An arginine on a strand of flagellar protein FlbD, from Actinomycetota, sat in the middle of this site, offering both its backbone and its side chain to a nanobody. All the structures and binding effects described here were computed, and experiments might show something different.

The target sequence was: MIIVHRLKGEQFFLNADLVESVESTPDTVVTLVDGRRMVVSDTPQEIAQRVVEFRAAILVSASQLRDEHGGSVVSLRPDDGFAP

The starting nanobody was: QVQLVESGGGLVQAGGSLRLSCAASGRTISTYGVGWFRQAQGKEREFVATINSSGDSTYYTNSVKGRFTISRDDATNTVYLQMNSLKPEDTAIYYCAAIEDTDMGLIVNSPGYDYWGQGTQVTVSS

Numbering runs sequentially along each chain, not by an antibody scheme; the target residues named here go up to 40, and the binder's begin at 56.

The binder's CDR3 lay along that strand, with Val108 and Leu106 pairing backbone to backbone with the target's Arg37 and Val39. Asn109 hydrogen-bonded beside them, and Met104 rested against the target's Phe12, Leu32 and Met38. CDR2 met the loops carrying Leu7, Lys8 and Asp27, and framework Lys65 formed a salt bridge with Asp27. Each step mutated the best design so far, which I call the reference.

The first step was D103H, at a CDR3 aspartate whose backbone hydrogen-bonded to the target's Arg6. The thing to know about D103H is that it strengthened the predicted interaction, and it entered the reference. Histidine made the same backbone bond, so the contacts did not explain the gain.

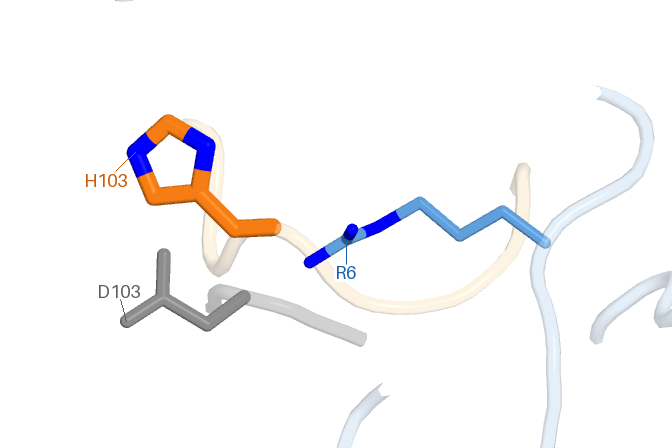
D103H beside Arg6, with the old side chain in gray, the new one in orange and the target in blue. In every panel, a dashed line is a polar contact in that particular model; the text follows the consensus of the predictions, so the two can differ.

Next came I107T with G112L. Ile107 lay against the target's Met38, while Gly112 only grazed Arg36. With these mutations, predicted affinity fell steeply, and the reference stood. No reliable pose emerged. Threonine may have been too small and polar for the methionine, or leucine too bulky for the glycine's place, but the two effects could not be separated.

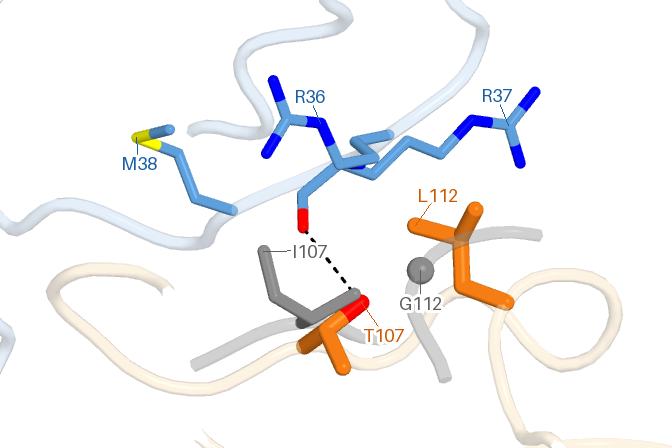
I107T and G112L, with the target's Arg36, Arg37 and Met38.

N109D changed an asparagine that hydrogen-bonded to the backbone of the target's Gly35 and Arg37 and leaned on Arg36 and Arg37. Against the reference, it was predicted to be far weaker, and it was dropped. The binder could not be placed with confidence. An acid looks attractive beside arginines, but aspartate lacks the amide NH₂ that probably donated to backbone carbonyls here.

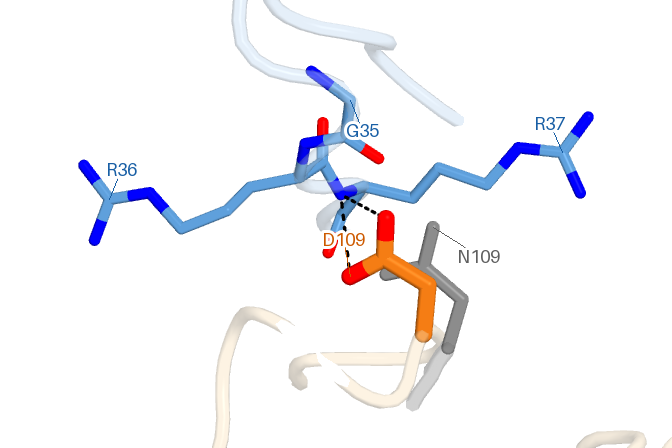
N109D, with the target's Gly35, Arg36 and Arg37.

L106I and G112S altered the leucine paired with the target's Val39 and the glycine near Arg36. When introduced together, they severely impaired modelled binding and were discarded. There was no dependable structure to inspect. Branching close to the backbone might have disturbed the strand pairing, although losing Gly112 could equally have been responsible.

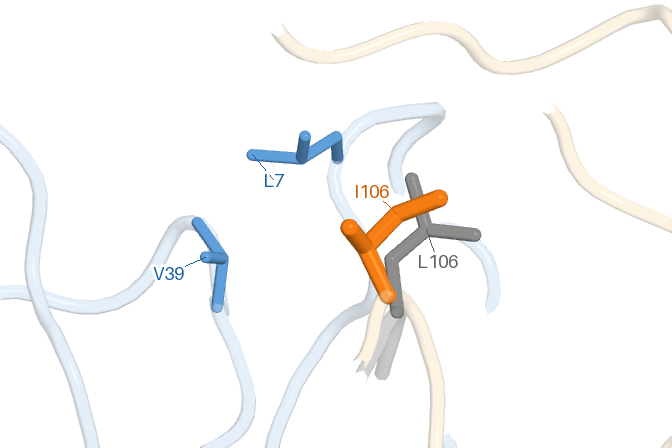
L106I, with the target's Leu7 and Val39.

The following step combined S57M and V108I. Ser57, in CDR2, just reached the target's Lys8, while the Val108 side chain sat against Arg37 and Val39. Once both were applied, computed binding went up, and both were carried forward. Met57 lay across Arg6, Leu7 and Lys8, and Ile108 kept the valine's contacts while reaching Val29. Elsewhere, Ile107 gained contact with Arg36 and His103 lost its bond to Arg6. The larger side chains plausibly buried more surface, though this step could credit neither alone.

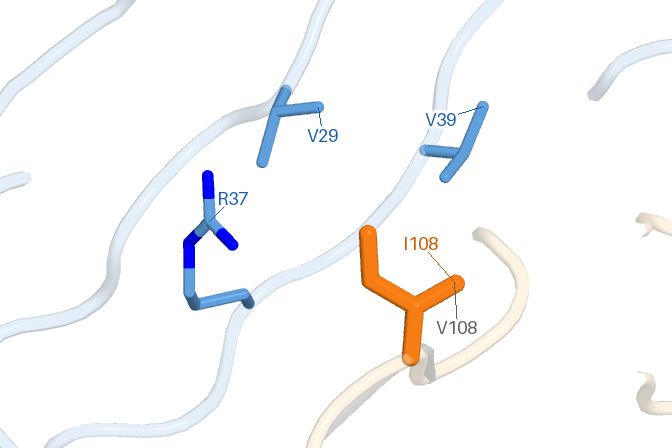
V108I, with the target's Val29, Arg37 and Val39.

L106S put a small polar residue where leucine had paired with the backbone of the target's Val39. This variant was predicted to leave the binder much less able to bind, and it was set aside. Its pose was uncertain. Serine can make the same backbone bond, so I suspect the leucine side chain helped hold CDR3 in shape.

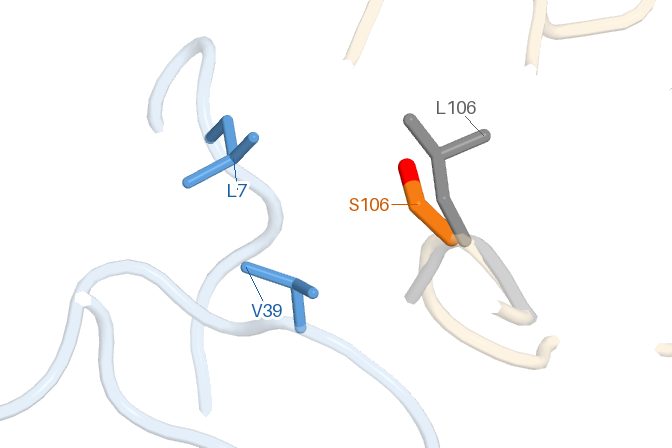
L106S, with the target's Leu7 and Val39.

Y59A arrived with G112E. Tyr59, in CDR2, touched the target's Leu7, Asp27 and Val39 and hydrogen-bonded to Asp27; Gly112 sat at the fringe of Arg36. This pair greatly weakened the predicted interaction and was not kept. No convincing complex resulted. Removing a ring that bridged loops and strand was a likely cost, but the glutamate may have contributed.

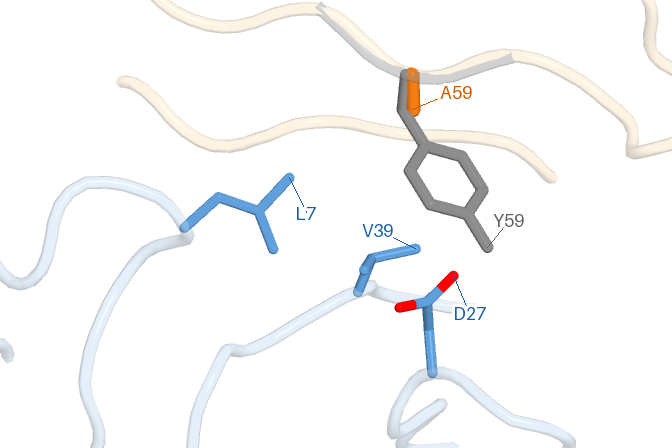
Y59A laid onto the earlier design's pose, with the target's Leu7, Asp27 and Val39.

M57E placed an acid where methionine had covered the target's Arg6, Leu7 and Lys8. With M57E, predicted affinity rose, making this the new reference. Glu57 still lay against Arg6 and Lys8, and now formed a salt bridge with Arg6 and hydrogen bonds to the backbone of Leu7 and Lys8. A carboxylate on a flexible arm apparently suited both the charge and the backbone amides of this basic stretch.

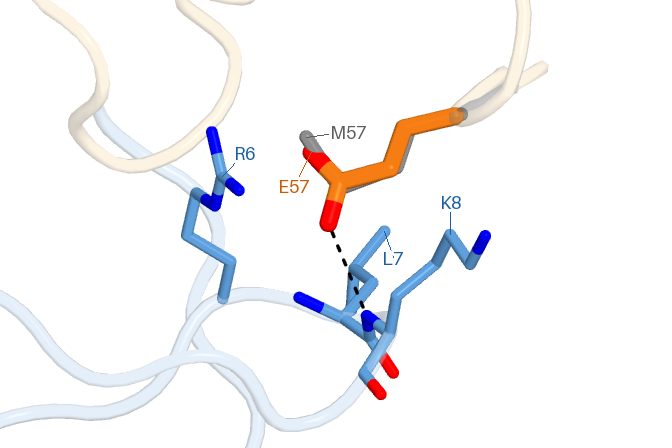
M57E, with the target's Arg6, Leu7 and Lys8.

N109Y returned to the asparagine bonded to the backbone of the target's Gly35 and Arg37. Compared with the reference, its computed binding was far weaker, so asparagine stayed. The model settled on no trustworthy arrangement. Since the similarly sized aspartate had also fared badly, loss of the amide seemed a better common explanation than bulk.

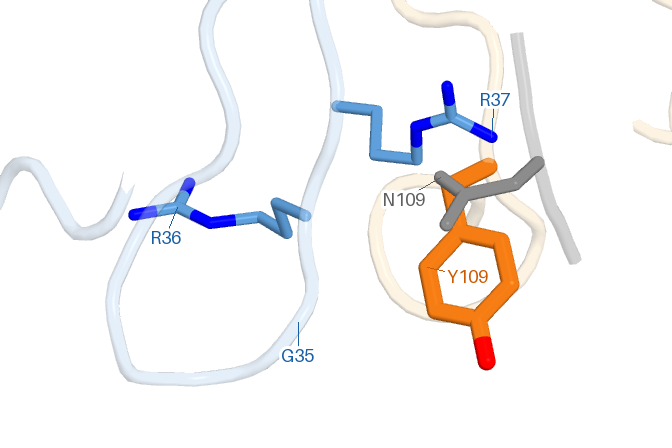
N109Y, with the target's Gly35, Arg36 and Arg37.

G105M added a long side chain to a CDR3 glycine that skimmed the target's Arg6, Phe12, Met38 and Val39. When introduced, it sharply impaired predicted binding and was rejected. Met105 did contact Met38, and Glu57 and Leu106 both picked up Leu7, but the binder's Met104 lost Phe12. The added bulk may have shifted the loop off its seat.

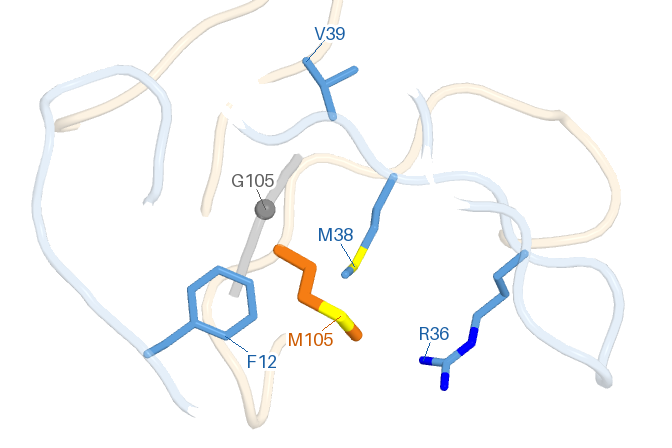
G105M, with the target's Phe12, Arg36, Met38 and Val39.

L106K and I107F changed neighbours, one paired with the target's Val39 and the other resting on Met38. When both were applied, modelled binding went down a long way, and neither was retained. The binding mode was left unresolved. A charge replacing leucine or a ring crowding Met38 could each have upset the pairing.

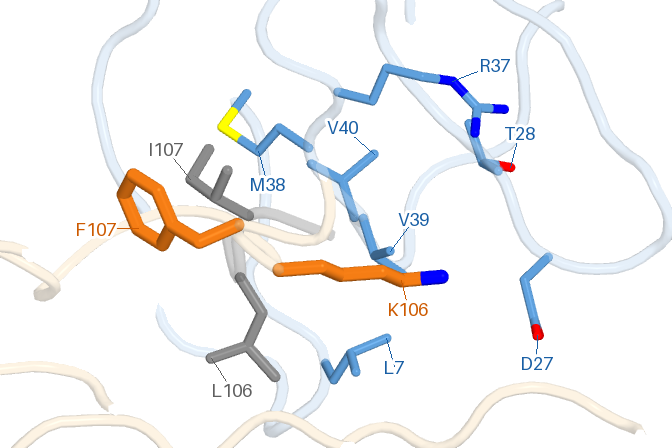
L106K and I107F laid onto the earlier design's pose, with target residues including Arg37, Met38 and Val39.

T58S removed a methyl group from a CDR2 threonine that brushed the target's Leu7. The variant was expected to be about as able to bind as the reference, which kept its threonine. Serine made the same glancing contact, suggesting that the methyl did little at the interface.

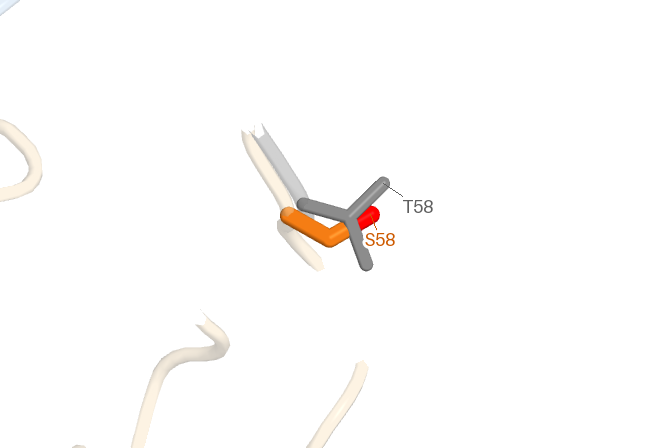
T58S, with no target residue close enough to be drawn.

G105S was then paired with I108P. Gly105 lay lightly against the target around Phe12 and Met38, while Ile108 touched Val29, Arg37 and Val39 and paired with the Arg37 backbone. What mattered about this pair was that it drastically weakened the computed interaction, and it went no further. No pose could be trusted. Proline has no backbone NH for strand pairing, which makes it a natural suspect, but serine also added bulk at 105.

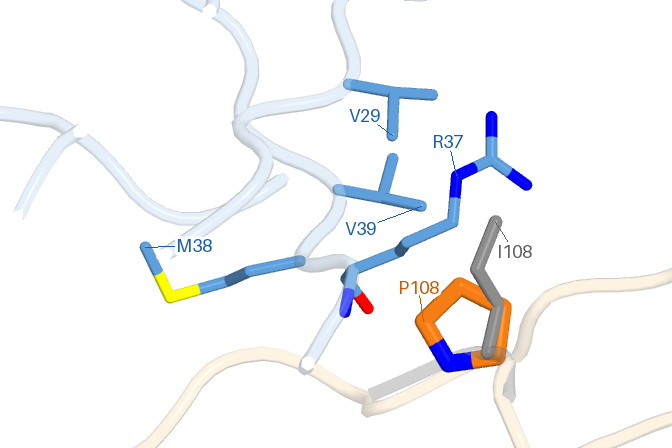
I108P laid onto the earlier design's pose, with the target's Val29, Arg37, Met38 and Val39.

I108V restored the original valine where isoleucine had reached the target's Val29. With this mutation, predicted affinity stayed about where it was, and Ile108 remained in the reference. Valine gave up Val29 but kept Arg37, Val39 and the backbone bond. The extra contact therefore seemed dispensable, hinting that the earlier joint gain owed more to position 57, although that residue had since changed.

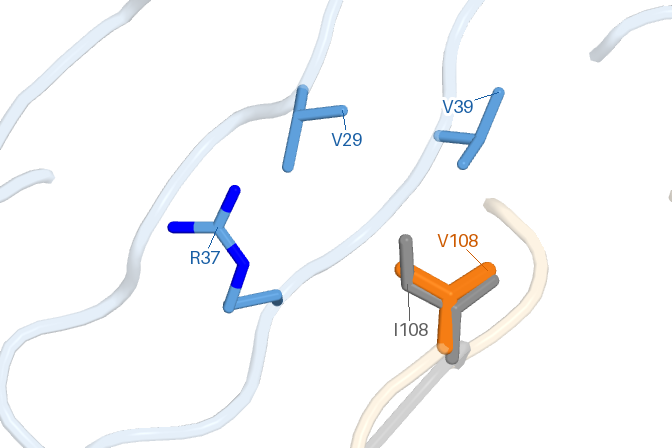
I108V, with the target's Val29, Arg37 and Val39.

G105D put an acid on the glycine that lay near the target's Arg6, Phe12, Met38 and Val39. Against the reference, it was modelled as much weaker and was not adopted. Asp105 made only slight contact with Met38, although Glu57 and Leu106 gained Leu7 and His103 recovered its bond to Arg6. A carboxylate was probably both cramped and poorly solvated against this largely hydrophobic patch.

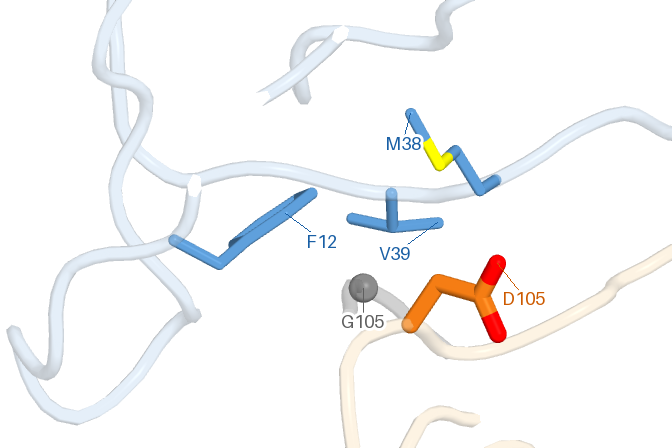
G105D, with the target's Phe12, Met38 and Val39.

D56S changed a CDR2 aspartate that, in the reference, lay against the target's Lys8 and formed a salt bridge with it. When introduced, it had essentially no effect on predicted binding, and the reference was unchanged. Ser56 only grazed Arg6 and Lys8, and Glu57 lost its bond to the Leu7 backbone. The bridge was perhaps worth little, as is common for ion pairs exposed to water.

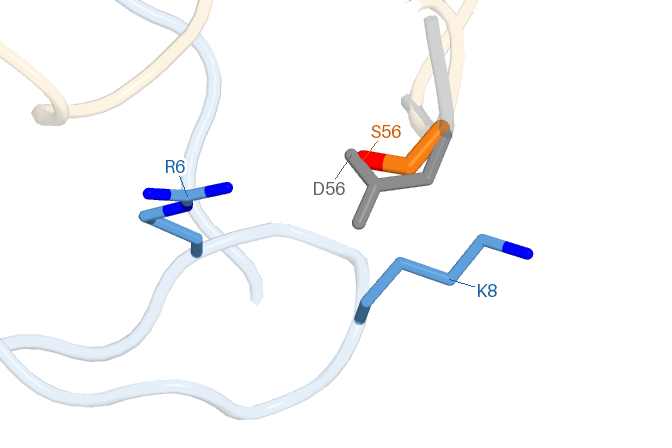
D56S, with the target's Arg6 and Lys8.

G105V tried a compact hydrophobic side chain where glycine skimmed the target's Phe12 and Met38. Once it was applied, computed binding went down heavily, and glycine stayed. Val105 contacted both residues and Met104 gained Arg6, so the contacts alone did not explain the loss. Taken with methionine and aspartate, it suggested that the loop needed glycine's small size or its backbone freedom.

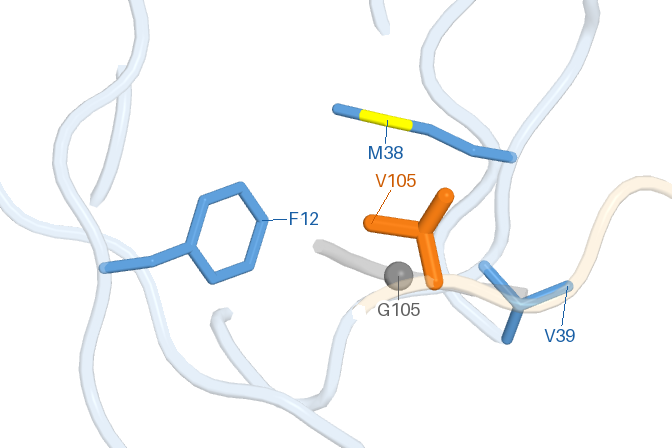
G105V, with the target's Phe12, Met38 and Val39.

The best design overall was the one produced by M57E, carrying S57E, D103H and V108I relative to the start. It was predicted to bind far better than the starting nanobody, though its modelled interface was only moderately certain.

Its sequence was: QVQLVESGGGLVQAGGSLRLSCAASGRTISTYGVGWFRQAQGKEREFVATINSSGDETYYTNSVKGRFTISRDDATNTVYLQMNSLKPEDTAIYYCAAIEDTHMGLIINSPGYDYWGQGTQVTVSS

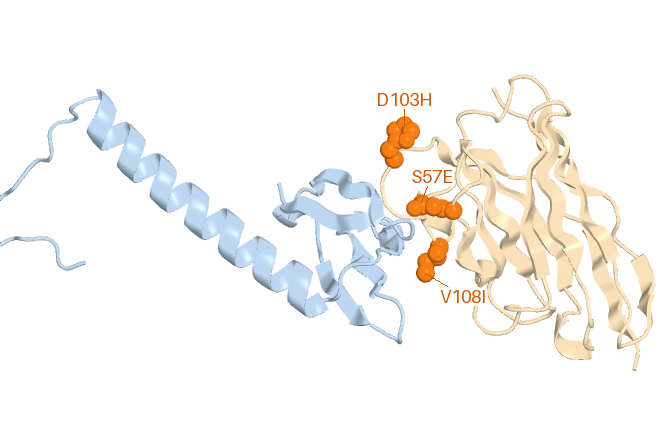
The whole final complex, with the target in pale blue, the binder in pale orange and the side chains that differ from the start as orange spheres.

The predictions favored a binder whose CDR3 paired its backbone at 106 and 108 with the target's Val39 and Arg37. Along that stretch they favored glycine at 105, leucine at 106, isoleucine or valine at 108, and asparagine at 109 to bond with the target's backbone, with hydrophobic Met104 and Ile107 covering the patch formed by Phe12 and Met38. Histidine did better than aspartate at 103, for no visible reason. In CDR2 they favored glutamate at 57, facing the target's Arg6 to Lys8, and tolerated serine at 56 or 58, while Tyr59 and framework Lys65 held Asp27.

The clearest things to avoid were adding a side chain at 105, putting serine at 106, and exchanging the amide at 109 for an acid or a ring. Proline at 108 and replacements of Tyr59, Ile107 or Gly112 also looked risky, although those were only ever tested alongside another mutation.